Designing a minibinder for a bacterial SprT-like domain-containing protein

The target is a bacterial SprT-like domain-containing protein: MRFAYYQRLSPAEQRIYRQSDAVTEVPLRTPATLRPRVEGVREALLQEDRAALQAATQSLARALTERLEVAGVEVEVLETRPSNDEGELHGLYTWAPGQRPRIQVWMRTAKRGRVVAFRTYLRTFLHELCHHLDFLWLELGASFHTEGFFQRESSLFGQLVPPSAGVERSEAADTGKWSTSTRRGRR

The starting binder is: DDDEEDEKKVKKLIELIKKIVKKAKKERRKRGEDVKILKIHLGLHIPNASPKLLEMLFERSRNLG

In silico complex, binder last:
């Protein structure tokens, strides 16, 4: 299944899109051994401790990239999500050749400053990690939001967090998130 | 007139994106990093975004570089 913007892509970009869409899972070896690191993230959120959350998220990122045999990514956790009247930034992935890639995520919502719920926080982090994996694990020249991309995000989430009854029905819905990439990275 | 409301929303979203990009480049320049070829992927949440709004945003964001 292809999203509508596919039609606006160049033929080369359409090839990258289809390559992304063909990979629906990110299989992890022994995912249960990562769950203590996931619990570290949950605990840091409960404590509302940004520095601990950054350390726990960085620790999880390191373990994931090591299991997938790709180069690591720097994790920075900031306080309040940037926003204006029309939108709120949940995560950011930045990269350039010869430079360390970075994932930025925020601990608090923009409107009320509340600590982000654990499942939302983790899913946001994994979303940005999937951009990293598009470049380093799938070796794609661009990272698009394809059905395969979201399936890989969900694959990681499901391996790290055992499913809860009655929750899964709403996660396939389009949330209005927007992301794109360019060869020059300007957005 | 629905087009006018969507246009205003897209303009505000583009303004937010521009601020984010500028800040990301500034922070990397402070670390002595080259920002000329920086690739930036934003996880932007837009409440109640229609498919039409997202198409407009996609078209406008292609011209930000």
């Amino acid at each position: 299944m292809r999203f509508a913007y596919y039609q606006r892509l160049s033929p080369a970009e359409q090839r990258i899109y289809r390559q992304s869409d063909a990979v629906t899972e990110v299989p992890l070896r022994t995912p249960a051994t990562l769950r203590p690191r996931v619990e570290g993230v949950r605990e840091a959120l409960l404590q509302e401790d940004r520095a601990a959350l950054q350390a726990a998220t960085q620790s999880l990122a390191r373990a994931l990239t090591e299991r997938l045999e790709v180069a690591g990514v720097e994790v920075e956790v900031l306080e309040t999500r940037p926003s204006n009247d029309e939108g709120e930034l949940h995560g950011l992935y930045t990269w350039a050749p010869g430079q360390r890639p970075r994932i930025q995520v925020w601990m608090r919502t923009a409107k009320r400053g509340r600590v982000v719920a654990f499942r939302t926080y983790l899913r946001t982090f994994l979303h940005e990690l999937c951009h990293h994996l598009d470049f380093l694990w799938l070796e794609l020249g661009a990272s698009f939001h394809t059905e395969g991309f979201f399936q890989r995000e969900s694959s990681l989430f499901g391996q790290l967090v055992p499913p809860s009854a009655g929750v899964e029905r709403s996660e396939a819905a389009d949330t209005g998130k927007w992301s794109t990439s360019t060869r020059r990275g300007r957005r | 007139d629905d087009d006018e409301e969507d246009e205003k929303k897209v303009k505000k979203l583009i303004e937010l994106i521009k601020k984010i990009v500028k800040k990301a480049k500034k922070e990397r320049r402070k670390r002595g990093e080259d920002v000329k070829i920086l690739k930036i992927h934003l996880g932007l949440h837009i409440p109640n975004a229609s498919p039409k709004l997202l198409e407009m945003l996609f078209e406008r964001s292609r011209n930000l570089g």

All structures and binding effects here are model predictions, and experiments might show otherwise.

What happens with H to L at position 41 and H to F at position 45, both in the binder's strand? H41 contacts target Y93, H131, F135 and S143, and H45 contacts target E88 and H90. The variant ranks worse, so the start remains the incumbent. Both positions keep their backbone hydrogen bonds, but L41 loses target S143, F45 adds target K177, and the binder shifts. Neither substitution can be blamed alone.

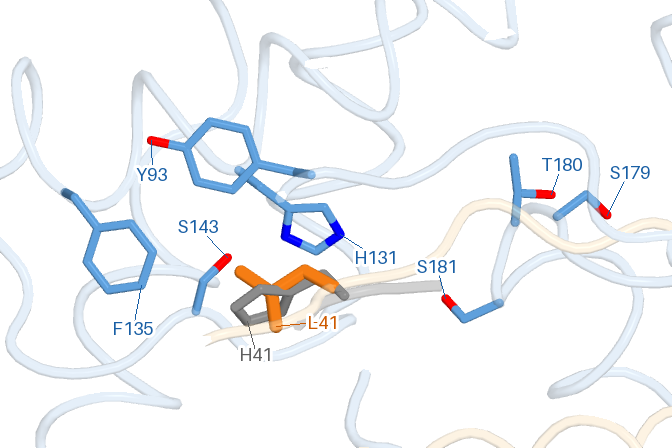
H to L at position 41, with the old side chain gray, the new one orange, and target residues including Y93, H131 and F135 blue. In every panel, a dashed line is a polar contact in that particular model; only those that persist from model to model count as bonds in the text.

How about K to Y at position 9, where the first helix rests a lysine against target E86? The predicted effect is strongly negative. The model finds no reliable placement for this binder. A flexible, positive side chain probably suits the acidic neighbor better than a bulky, neutral ring.

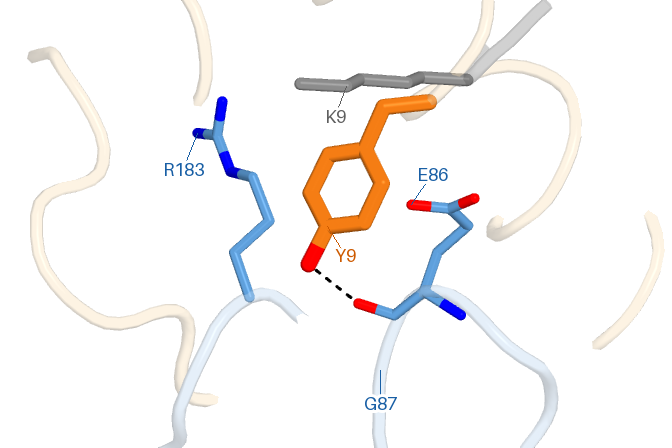
K to Y at position 9, with target E86 and G87.

Does the strand benefit from K to Q at position 39? K39 lies against target W95 and pairs with its backbone. The substitution is computed to be favorable, and this variant becomes the incumbent. Q39 keeps both interactions and adds target F135, though binder I40 loses target L92. A neutral amide may sit more comfortably than a charge beside these aromatic rings.

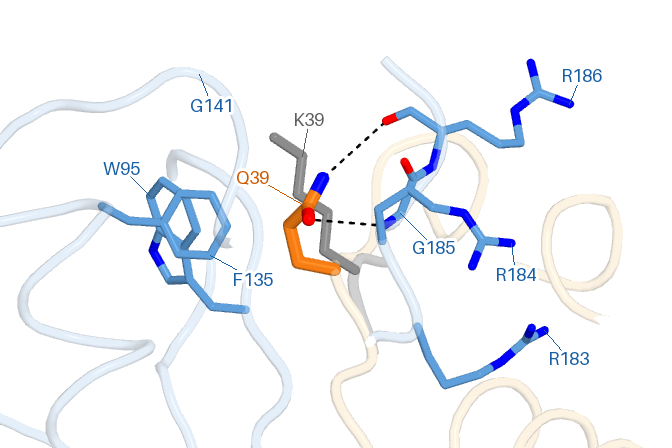
K to Q at position 39, with target W95 and F135.

What follows from L to F at position 16 with I to K at position 37? L16, in the first helix, touches target S83, N84 and G87, while I37, in a loop, touches target A96. Predicted affinity rises, and both substitutions join Q39 in the incumbent. F16 keeps the old contacts and adds target P82, E88 and L89, whereas K37 only grazes the target. The ring's broader coverage is a plausible cause, but the two effects are not separated.

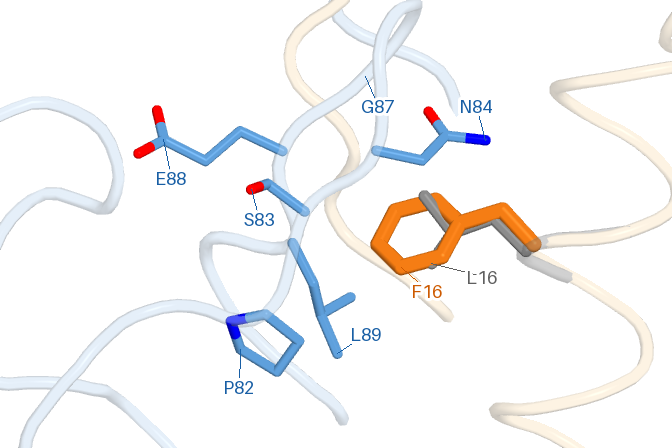
L to F at position 16, with target P82, S83, N84 and G87 to L89.

And L to F at position 42, in the strand? L42 sits against target L89 and L92 and makes a backbone hydrogen bond to target S179. This variant is less likely to bind, by the model. F42 still touches both leucines, but the hydrogen bond goes, and binder I20 loses target L92. The ring may crowd this hydrophobic cluster.

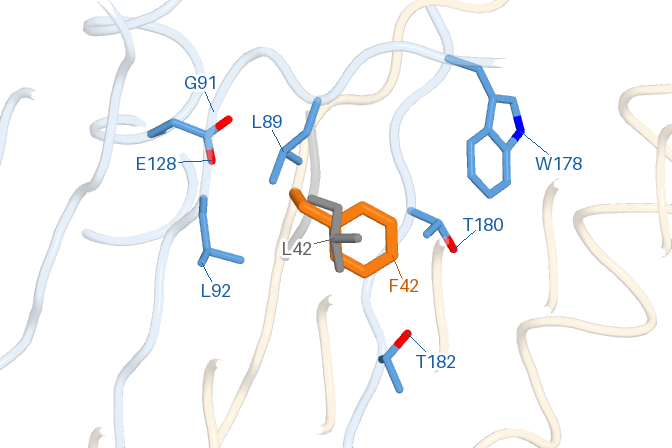
L to F at position 42, with target L89 and L92.

What of I to F at position 17 together with I to L at position 46? I17, in the first helix, contacts target W178, while loop residue I46 brushes target E86, G176 and W178. The pair is computed to be unfavorable. F17 finds no lasting contact, L46 stays marginal, and binder F16 loses target G87 and L89. A second ring might disturb its neighbor, although L46 could also contribute.

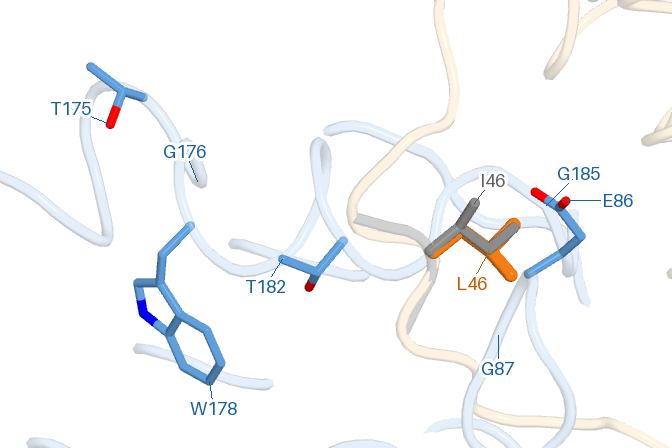
I to L at position 46, with target E86, G87 and W178.

How do two tyrosines fare, K to Y at position 36 and F to Y at position 58? Loop residue K36 pairs backbones with target G185, and F58, in the second helix, meets target Y5 and L9. Predicted affinity falls. Y36 has no stable partner, Y58 retains only Y5, and binder R62 loses its hydrogen bond to target R8. Either the lost loop contact or a hydroxyl near a hydrophobic patch could be responsible.

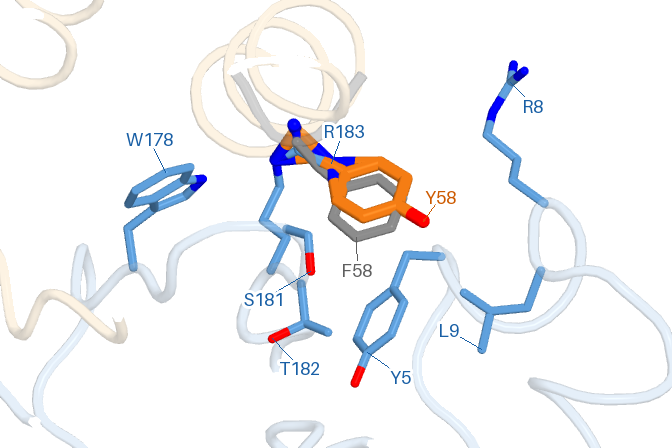
F to Y at position 58, with target Y5, R8 and L9.

Is there room in the strand for G to F at position 43? The glycine pairs with the backbone of target H90 and G91. The variant ranks about the same, and the incumbent stays. F43 preserves that pairing and lies against target H90, G91, T124 and H127. The contacts do not explain why the extra packing brings no predicted gain.

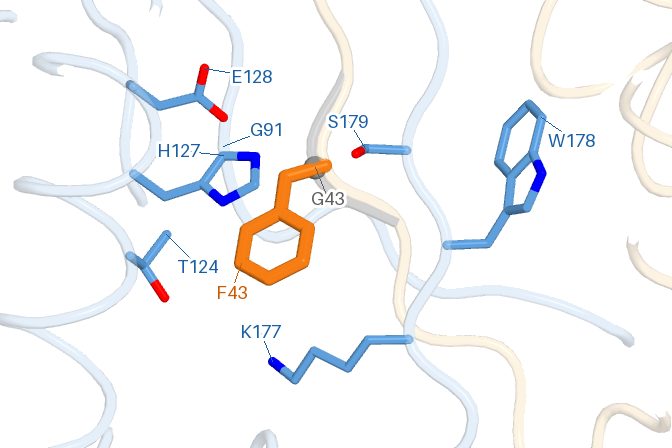
G to F at position 43, with target G91, T124 and H127.

What does a negative charge do, through H to E at position 45? In the incumbent, H45 pairs backbones with target E88 and touches target H90 and T175. The predicted effect is roughly neutral. E45 keeps E88 and H90 and trades T175 for target K177, suggesting that backbone pairing matters more here than histidine itself.

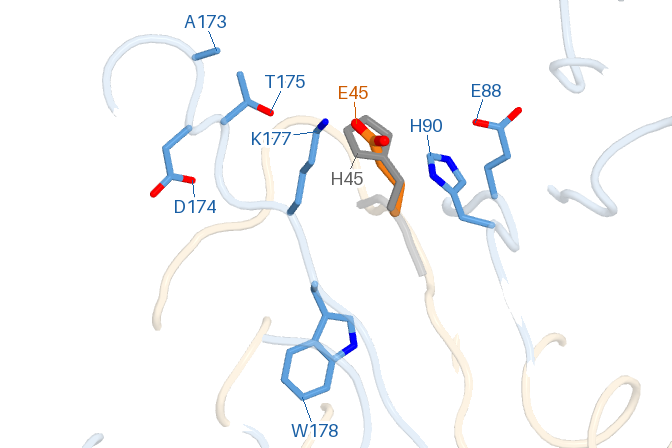
H to E at position 45, with target E88, H90 and K177.

What if H to N at position 41 accompanies G to F at position 43? Both original residues pair with the target's strand, and H41 also touches target Y93, H131, F135, S143 and S181. Predicted affinity hardly moves. The backbone bonds survive, N41 packs against H131 alone, and F43 gains partners including target T124, H127 and T180. The histidine's wider packing may be dispensable, or F43 may compensate.

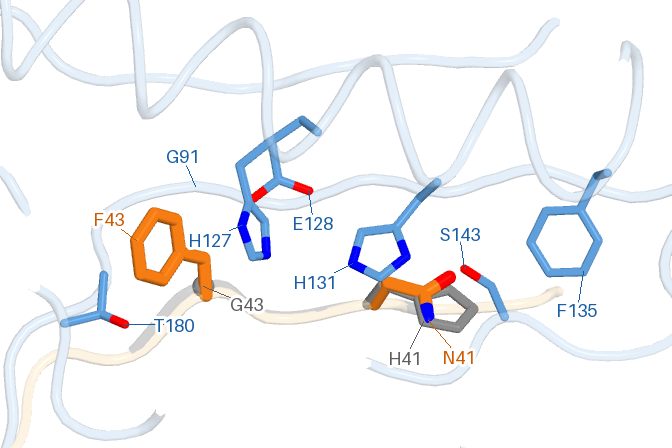
H to N at position 41 and G to F at position 43, with target H127, H131 and F135.

Does branching matter, as in L to I at position 42? The leucine's partners are again target L89, L92 and S179. By the model, binding is about equally likely. The binder shifts, and I42 keeps only L92. Given the phenylalanine result, size may matter more here than exact shape.

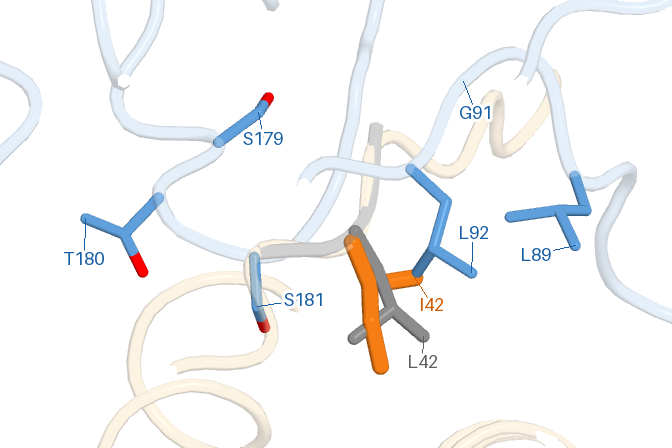
L to I at position 42, with target L89, L92 and S179.

What comes of R to L at position 28, in the first helix? R28 hydrogen-bonds to the backbones of target T94 and R100, and to the T94 side chain. Predicted affinity falls sharply. L28 makes no sustained contact, and binder D34 and I17 lose target Q99 and W178, respectively. Leucine lacks arginine's reach and side-chain hydrogen-bond donors, so it likely removes a polar anchor.

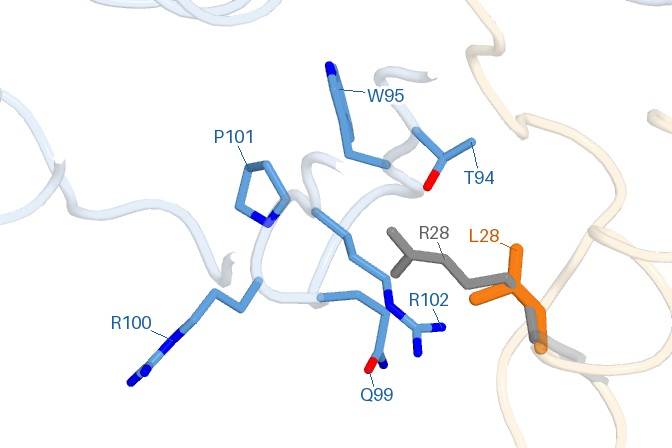
R to L at position 28, with target T94, Q99 and R100.

Where does L to I at position 38 lead? This loop leucine, just before the strand, leans on target T94 and W95. The variant ranks worse. I38 only skims those two and target A96, perhaps because branching nearer the backbone keeps it from settling against them.

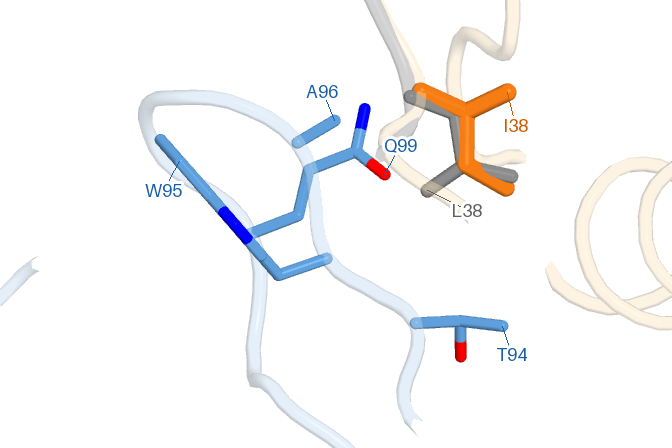
L to I at position 38, with target T94, W95 and A96.

How does L to I at position 42 combine with G to V at position 65? L42 contacts target L89, L92 and S179, while the terminal G65 scarcely reaches target T182 and R183. The pair is computed to be about neutral. I42 loses L89, keeps the other two and adds packing and backbone pairing with target T180, while V65 meets target R184. Gains and losses may cancel.

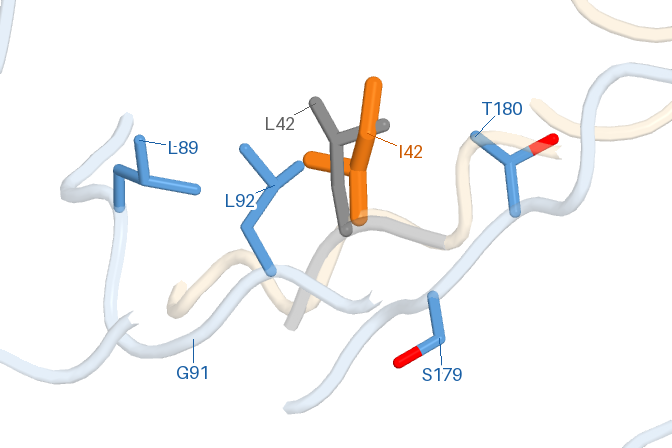
L to I at position 42, with target L92, S179 and T180.

What about G to F at position 43 with L to Y at position 64? G43 pairs with target H90 and G91, and L64, in the binder's tail, lightly touches target T182 and R183. The ranking is essentially unchanged. F43 again adds packing, including target T124, H127 and K177, while Y64 merely brushes T182, probably too peripheral to matter.

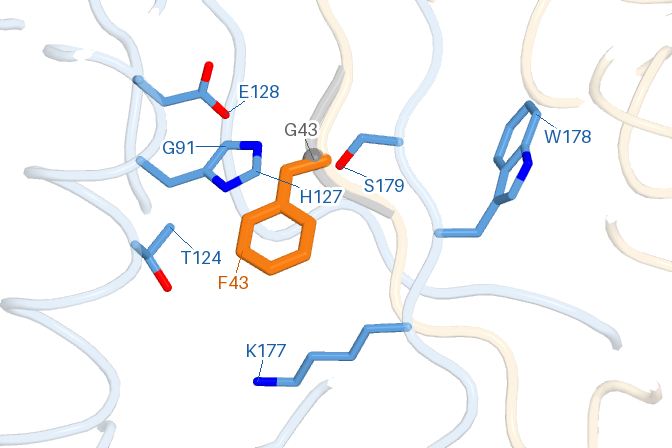
G to F at position 43, with target T124, H127 and K177.

The best design overall carries L to F at position 16, I to K at position 37 and K to Q at position 39. It ranks far better than the start, and its interface is predicted with confidence.

Its sequence is: DDDEEDEKKVKKLIEFIKKIVKKAKKERRKRGEDVKKLQIHLGLHIPNASPKLLEMLFERSRNLG

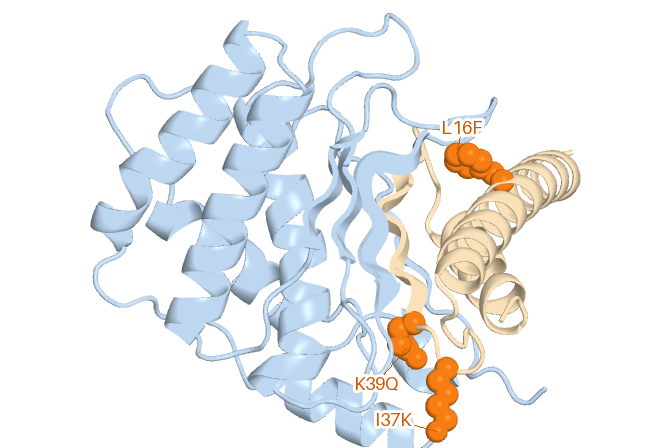
The final complex, with the target pale blue, the binder pale orange, and side chains that differ from the start as orange spheres.

What, then, does this target want? The predictions favor a binder strand, positions 39 to 45, paired with the target's backbone from W95 to E88. Along it they prefer glutamine to lysine at 39 and a medium aliphatic side chain at 42. They tolerate phenylalanine at 43 and glutamate at 45 without rewarding either, and just before the strand they prefer leucine to isoleucine at 38.

In the first helix, they favor lysine at 9 beside target E86 and a long hydrogen-bond donor, arginine, at 28 for target T94 and R100. Phenylalanine at 16 spreads across target residues from P82 to L89, though it is favored only as tested, together with lysine at 37. In the second helix, binder F58 meets target Y5 and L9, while binder E55 and E59 form modelled salt bridges with target R8 that no variant probes.

The predictions argue most strongly against tyrosine at 9 and leucine at 28. They also discourage adding aromatic bulk indiscriminately, as at 42, and even a ring that gains contacts, as at 43, need not raise predicted affinity.